A tryptophan, flanked by leucine and isoleucine, marks a greasy patch on the target, the putative bacterial sugar kinase YdjH. The binder is an 84-residue, three-helix miniprotein. All structures and outcomes here come from prediction, not experiment.

Target sequence: MSLVVIGTLAYDSVETAHDRRENALGGSAMYFAVAAAPYISPLLVGAVGDDWRDEDTELLAKRGVDLAGLEKVAGGKTFRWGGRYEPDWNTRHTTFTELNVLETFDPKLPANYRDAKFVFLANAHPAVQMQGLSQVEAPIFSVADTMNLWIDIARTDLEALMQKIDGLILNDEEARMLTGEDNLIRAAQKVLTMGPKFVILKKGEHGAFIMGEGLHFSLPAYPVTEVIDPTGAGDSFAGGFMGYCAKAGNHSPETLKKAMLHGTVAASYCVQGFSVEDIGQRTMADYDSRYNDLMQIVSL

Starting binder: SKEEEYKEALKRMKELVKYLKDKLDAKGNNTKMVREKRGYLDRLEKALDKFEKDGDYSDPEDLKIFYKLEEMADNAIFFYAQAR

Each mutant is built on and compared with the reference, the best design so far. Substituted residues are the binder's, and their contact partners are the target's.

Q: Glu71 hydrogen-bonds to Asn148 near the like-charged Glu173, while Gln82 rests against Ala124 and Trp150. Would you expect Glu71Lys + Gln82Phe to help the binder engage?

A: No, predicted engagement seems unaffected, so the reference stays. Lys71 forms a salt bridge with Glu173, and Phe82 reaches a wider surface including Leu102, Phe105 and Val128. The binder's Lys68 and Arg84 lose their salt bridges, however, which may offset these gains.

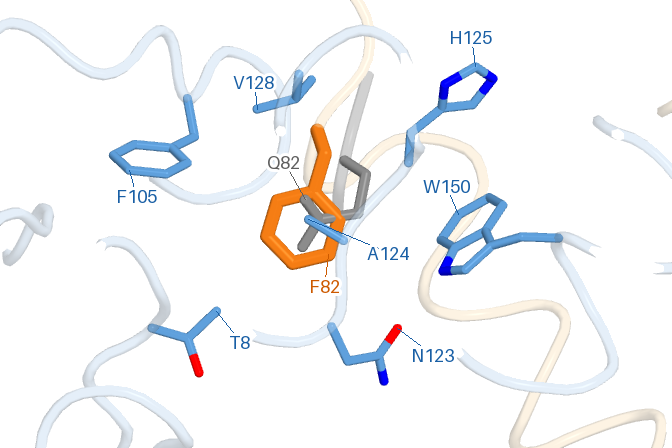
Gln82Phe near the target's Phe105, Val128 and Trp150, with the old side chain gray, the new one orange and target residues blue. Each close-up shows one of several predicted models, with close polar atoms joined by dashes; the discussion ignores those that don't recur across predictions.

Q: Met33 leans on His125, Glu36 hydrogen-bonds to it, and Asp74 bonds with Arg92 and Thr94. Is Met33Tyr + Glu36Trp + Asp74Gln a stronger or weaker binder than the reference?

A: Weaker, by prediction. The mutant cannot be placed reliably on the target. Two new rings may crowd His125, and Gln74 lacks the charge for a salt bridge, but these effects cannot be separated.

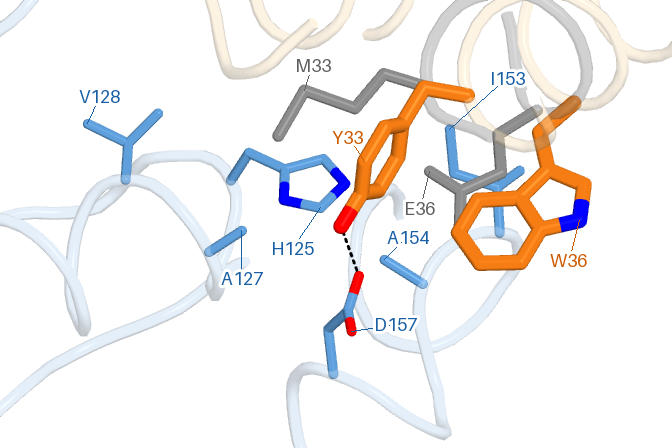
Glu36Trp and Met33Tyr near the target's His125, Ile153 and Asp157.

Q: Ala9 touches His93, and Arg43 forms a salt bridge with Asp152. How would you rate Ala9Thr + Arg43Asn for binding?

A: Harmful, most likely, with no dependable binding mode predicted. Short, neutral asparagine cannot replace arginine's charge pairing, though threonine's extra bulk could also matter.

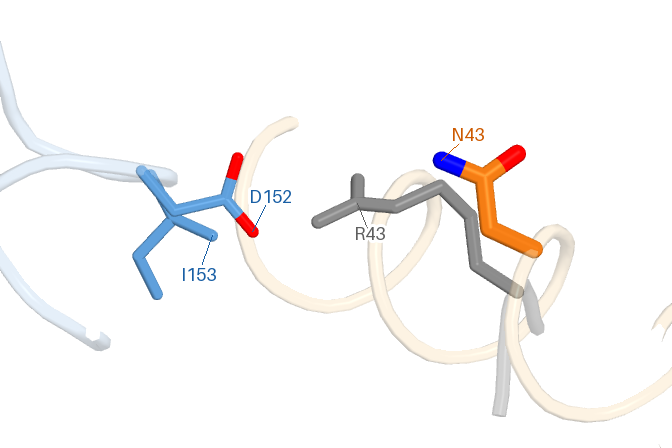
Arg43Asn beside the target's Asp152 and Ile153.

Q: Lys68 pairs with Glu173, Glu70 hydrogen-bonds to His93, and Phe79 lies against Leu149 and Trp150. Does Lys68Arg + Glu70Met + Phe79Trp enhance binding?

A: No, it reduces predicted binding and leaves the complex uncertain. A larger ring at position 79 may fit poorly against the greasy patch, although it is only one possible cause.

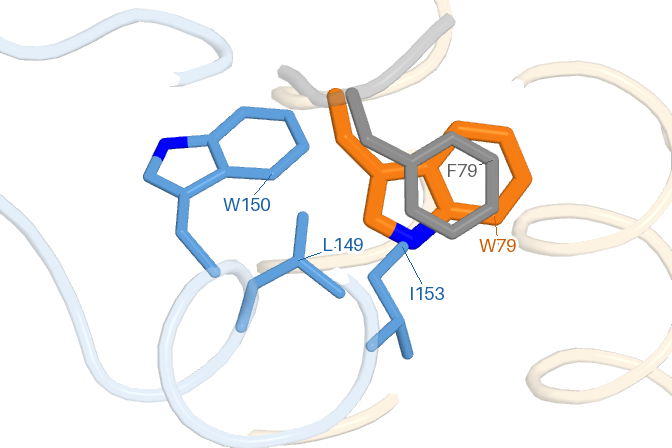
Phe79Trp beside the target's Leu149, Trp150 and Ile153.

Q: Arg12 sits near the target's like-charged Arg84, and Lys68 pairs with Glu173. Would you expect Arg12Lys + Lys68Arg to help?

A: No, modelled engagement is about the same, and the reference stands. Neither new residue holds a lasting contact, and the binder's Lys2 loses its salt bridge to Glu86. These charge pairs appear dispensable, and Lys68Arg alone seems unlikely to explain the previous result.

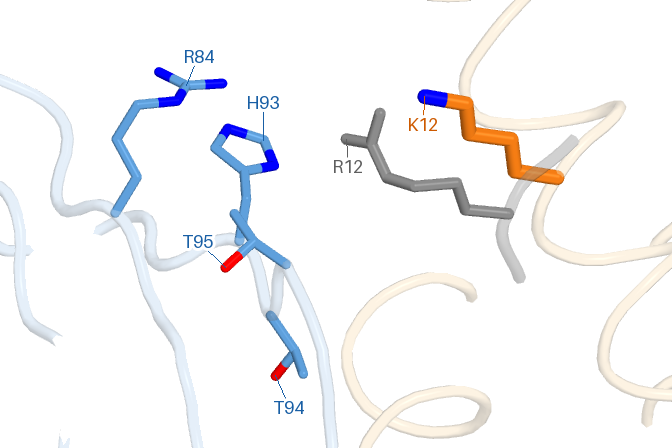
Arg12Lys near the target's Arg84, His93 and Thr95.

Q: Asn75 hydrogen-bonds to Asn148 between Met147 and Leu149. Ile77 meets the target's Phe79 and Thr97, and Ala83 grazes residues 102 to 105. Is Asn75Asp + Ile77Leu + Ala83Val stronger or weaker?

A: Weaker in the prediction, which finds no convincing placement. Aspartate puts a charge among nonpolar neighbours and removes a hydrogen-bond donor, a plausible cost, though the other substitutions may contribute.

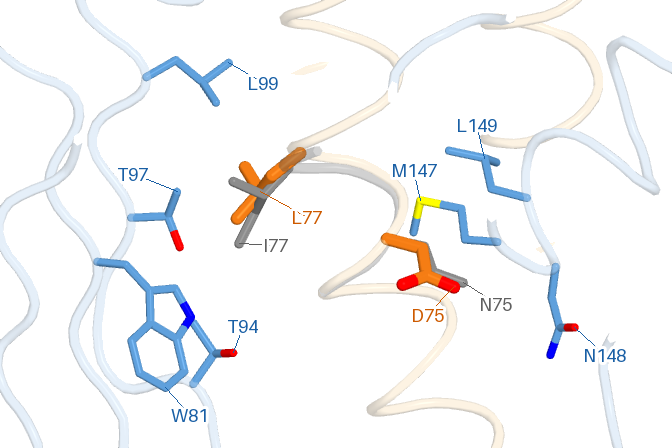
Ile77Leu and Asn75Asp near the target's Thr97, Leu99, Asn148 and Leu149.

Q: Glu5 lies near the like-charged Glu86, Tyr40 covers Leu149 and Ile153, and the binder's Arg84 pairs with Asp106 and touches Val128. How would you rate Glu5Leu + Tyr40Phe + Arg84Tyr?

A: Probably harmful to predicted binding, and the docking becomes unreliable. Losing the positive charge at the binder's tail could matter, but no new contacts are available to settle the cause.

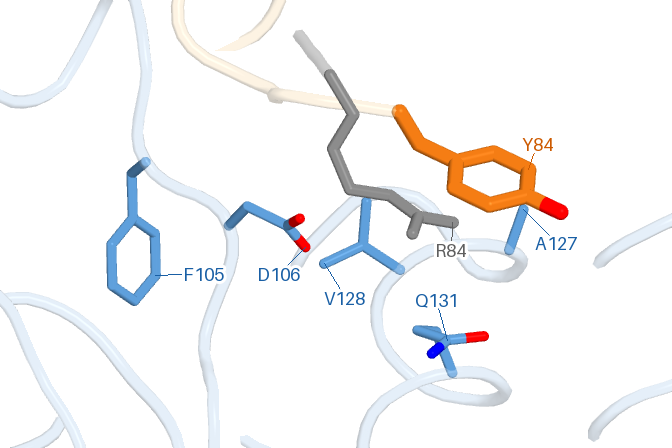
Arg84Tyr near the target's Asp106, Val128 and Gln131.

Q: Glu36 hydrogen-bonds to His125 and touches Ile153 and Ala154, close to the acidic Asp157. Glu70 hydrogen-bonds to His93. Does Glu36Gln + Glu70Leu enhance binding?

A: No, computed binding is essentially unaltered, so neither is kept. Gln36 retains the His125 bond and adds one to the backbone of Ile153, while Leu70 nestles against His93. The binder's Lys27 gains a backbone partner in Glu103, and its Lys68 loses Glu173. Neither glutamate's charge appears essential.

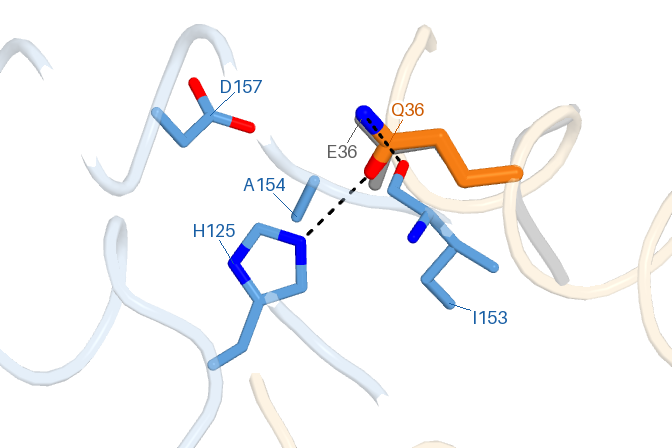
Glu36Gln among the target's His125, Ile153, Ala154 and Asp157.

Q: Asp42 has no lasting target contact, while the binder's Phe79 lies against Leu149 and Trp150. Would you expect Asp42Asn + Phe79Ala to help?

A: Yes, it should help predicted engagement, and this mutant becomes the reference. Ala79 touches only Leu149, and Asn42 still has no steady partner. Removing the ring may let the third helix settle more comfortably, but an indirect effect of neutralizing position 42 is also possible.

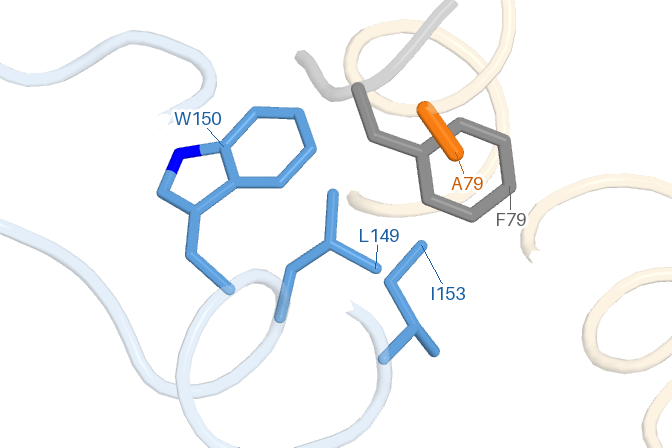
Phe79Ala beside the target's Leu149, Trp150 and Ile153.

Q: Glu36 bonds to His125 and touches Ile153 and Ala154, Glu70 bonds to His93, and Ala81 meets Leu99 and Leu102. Is Glu36Asp + Glu70Thr + Ala81Phe stronger or weaker than the new reference?

A: Weaker, as modelled. Asp36 keeps His125 but loses Ala154, and Thr70 has no steady partner. Phe81 trades Leu99 for the target's Thr8 and Phe79, while the binder's Lys68 and Tyr80 lose Glu173 and Glu103, respectively. Shorter side chains may underreach, or the new ring may displace the tail.

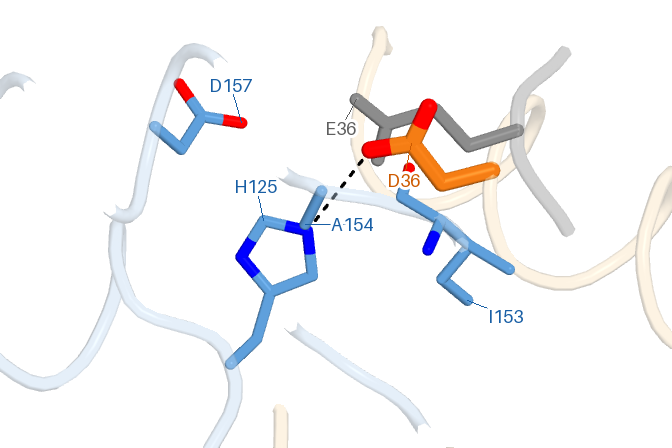
Glu36Asp near the target's His125, Ile153, Ala154 and Asp157.

Q: Lys2 now sits near the target's Arg84, Asn75 hydrogen-bonds to Asn148, and Tyr80 rests on Leu99 and Glu103. How would you rate Lys2Trp + Asn75Val + Tyr80His?

A: Very harmful, most likely: predicted binding falls sharply, and no trustworthy complex emerges. Valine's side chain cannot hydrogen-bond to Asn148, and histidine offers Leu99 a more polar surface. Any of the substitutions could share the blame.

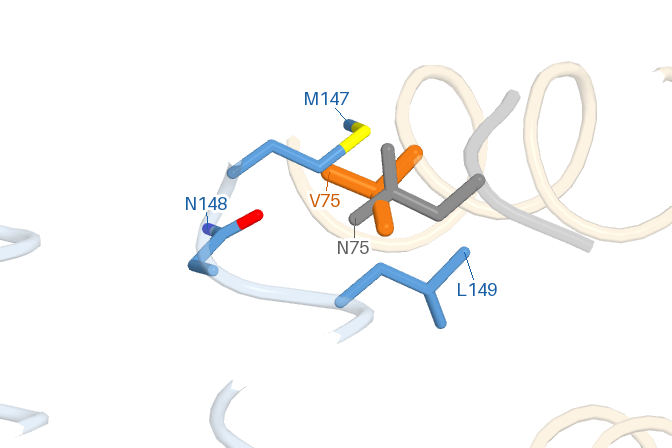
Asn75Val beside the target's Met147, Asn148 and Leu149.

Q: Glu5 now lacks a steady partner, Asn75 bonds to Asn148, and the binder's Arg84 only brushes Asp106, Val128 and Gln131. Does Glu5Trp + Asn75Lys + Arg84Gln enhance binding?

A: No, predicted binding declines. Trp5 reaches His93, Lys75 preserves the Asn148 bond and its neighbouring contacts, and Gln84 holds nothing steadily. The contacts do not clearly explain the decline, though a charge between Met147 and Leu149 may be costly even with the bond intact.

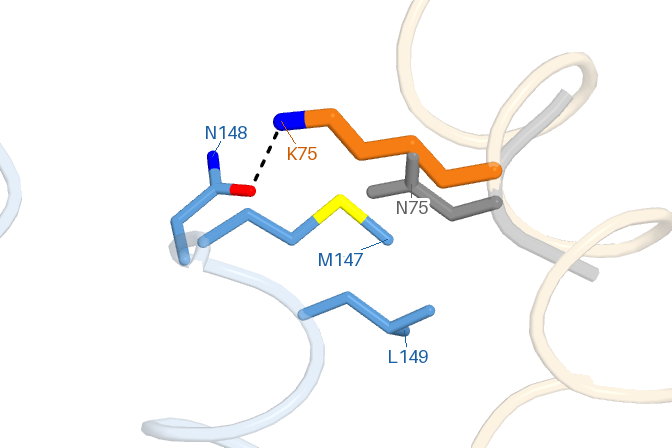
Asn75Lys against the target's Met147, Asn148 and Leu149.

Q: Tyr67 rests against His93, and Ala79 against Leu149. Would you expect Tyr67Arg + Ala79Thr to help?

A: No, it is predicted to hinder engagement. Arg67 merely skims Glu86, Thr91 and His93, while Thr79 still meets Leu149. New contacts elsewhere, including the binder's Lys37 against Trp150, do not rescue it. The lost aromatic packing or a branched, polar residue at 79 could be responsible.

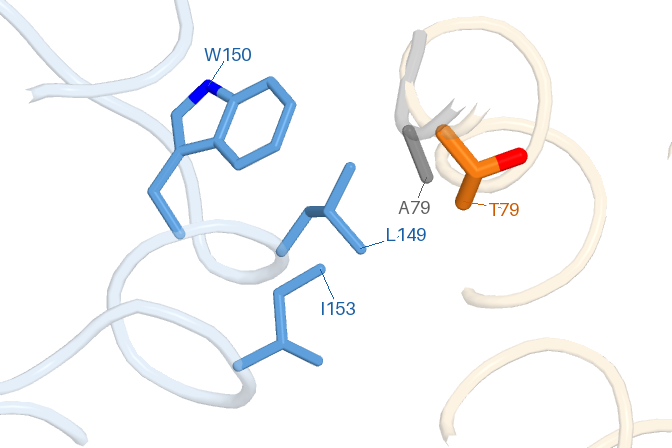
Ala79Thr beside the target's Leu149, Trp150 and Ile153.

Q: Tyr40 covers Leu149 and Ile153, Tyr80 rests on Leu99 and Glu103, and the binder's Arg84 brushes Asp106, Val128 and Gln131. Is Tyr40Leu + Tyr80Phe + Arg84Lys stronger or weaker?

A: Much stronger, by prediction, and it becomes the reference. Leu40 keeps only Ile153, while Phe80 and Lys84 make glancing contacts. The gains lie elsewhere: the binder's Phe78 reaches Leu99, its Gln82 exchanges Trp150 for Val128, and its Ala83 forms a backbone hydrogen bond with Glu103. Smaller side chains may let the third helix and tail seat better, though no single substitution can be credited.

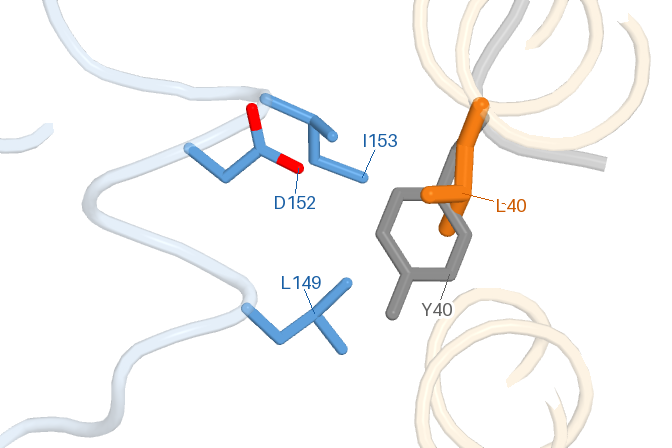
Tyr40Leu near the target's Leu149, Asp152 and Ile153.

The best design overall carries Tyr40Leu + Asp42Asn + Phe79Ala + Tyr80Phe + Arg84Lys. It is predicted to bind far better than the start, with a confidently modelled interface.

Final binder: SKEEEYKEALKRMKELVKYLKDKLDAKGNNTKMVREKRGLLNRLEKALDKFEKDGDYSDPEDLKIFYKLEEMADNAIFAFAQAK

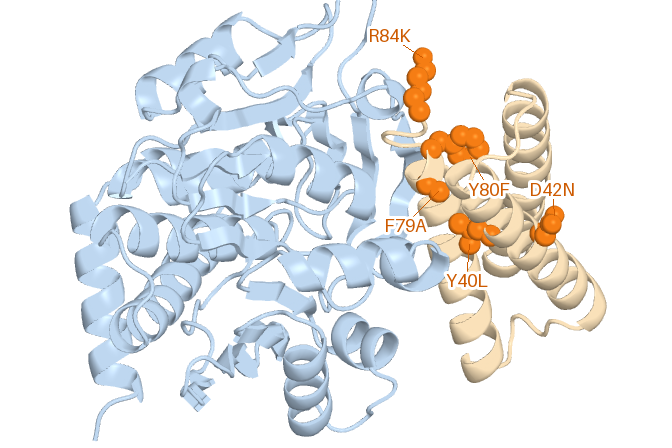
The whole final complex, with the target pale blue, the binder pale orange and side chains that differ from the start as orange spheres.

The predictions favor a nonpolar core centred on the binder's Phe78, which meets the target's Phe79, Leu99, Met147, Leu149 and Trp150. Modest side chains surround it: Leu40 on Ile153, Ile77 on Thr97 and Leu99, Ala79 on Leu149, and Ala81 on Leu99 and Leu102. In the tail, Gln82 and Ala83 make backbone hydrogen bonds to Leu102 and Glu103.

Around that core, they favor a small neutral amide at 75 for Asn148, glutamate or glutamine at 36 for His125, aspartate at 74 for Thr94, and an aromatic ring at 67 for His93. The binder's positively charged Lys23, Lys32 and Arg43 meet the target's Glu103, Asp157 and Asp152.

They argue against large rings at 33, 36, 79 and 81, against replacing Asn75, and against removing the positive charge at 43 or 84. These cautions are tentative, since every mutant combines substitutions. On this target, extra contacts alone do not ensure better predicted binding, and both improvements include trading an aromatic ring for something smaller beside Leu149.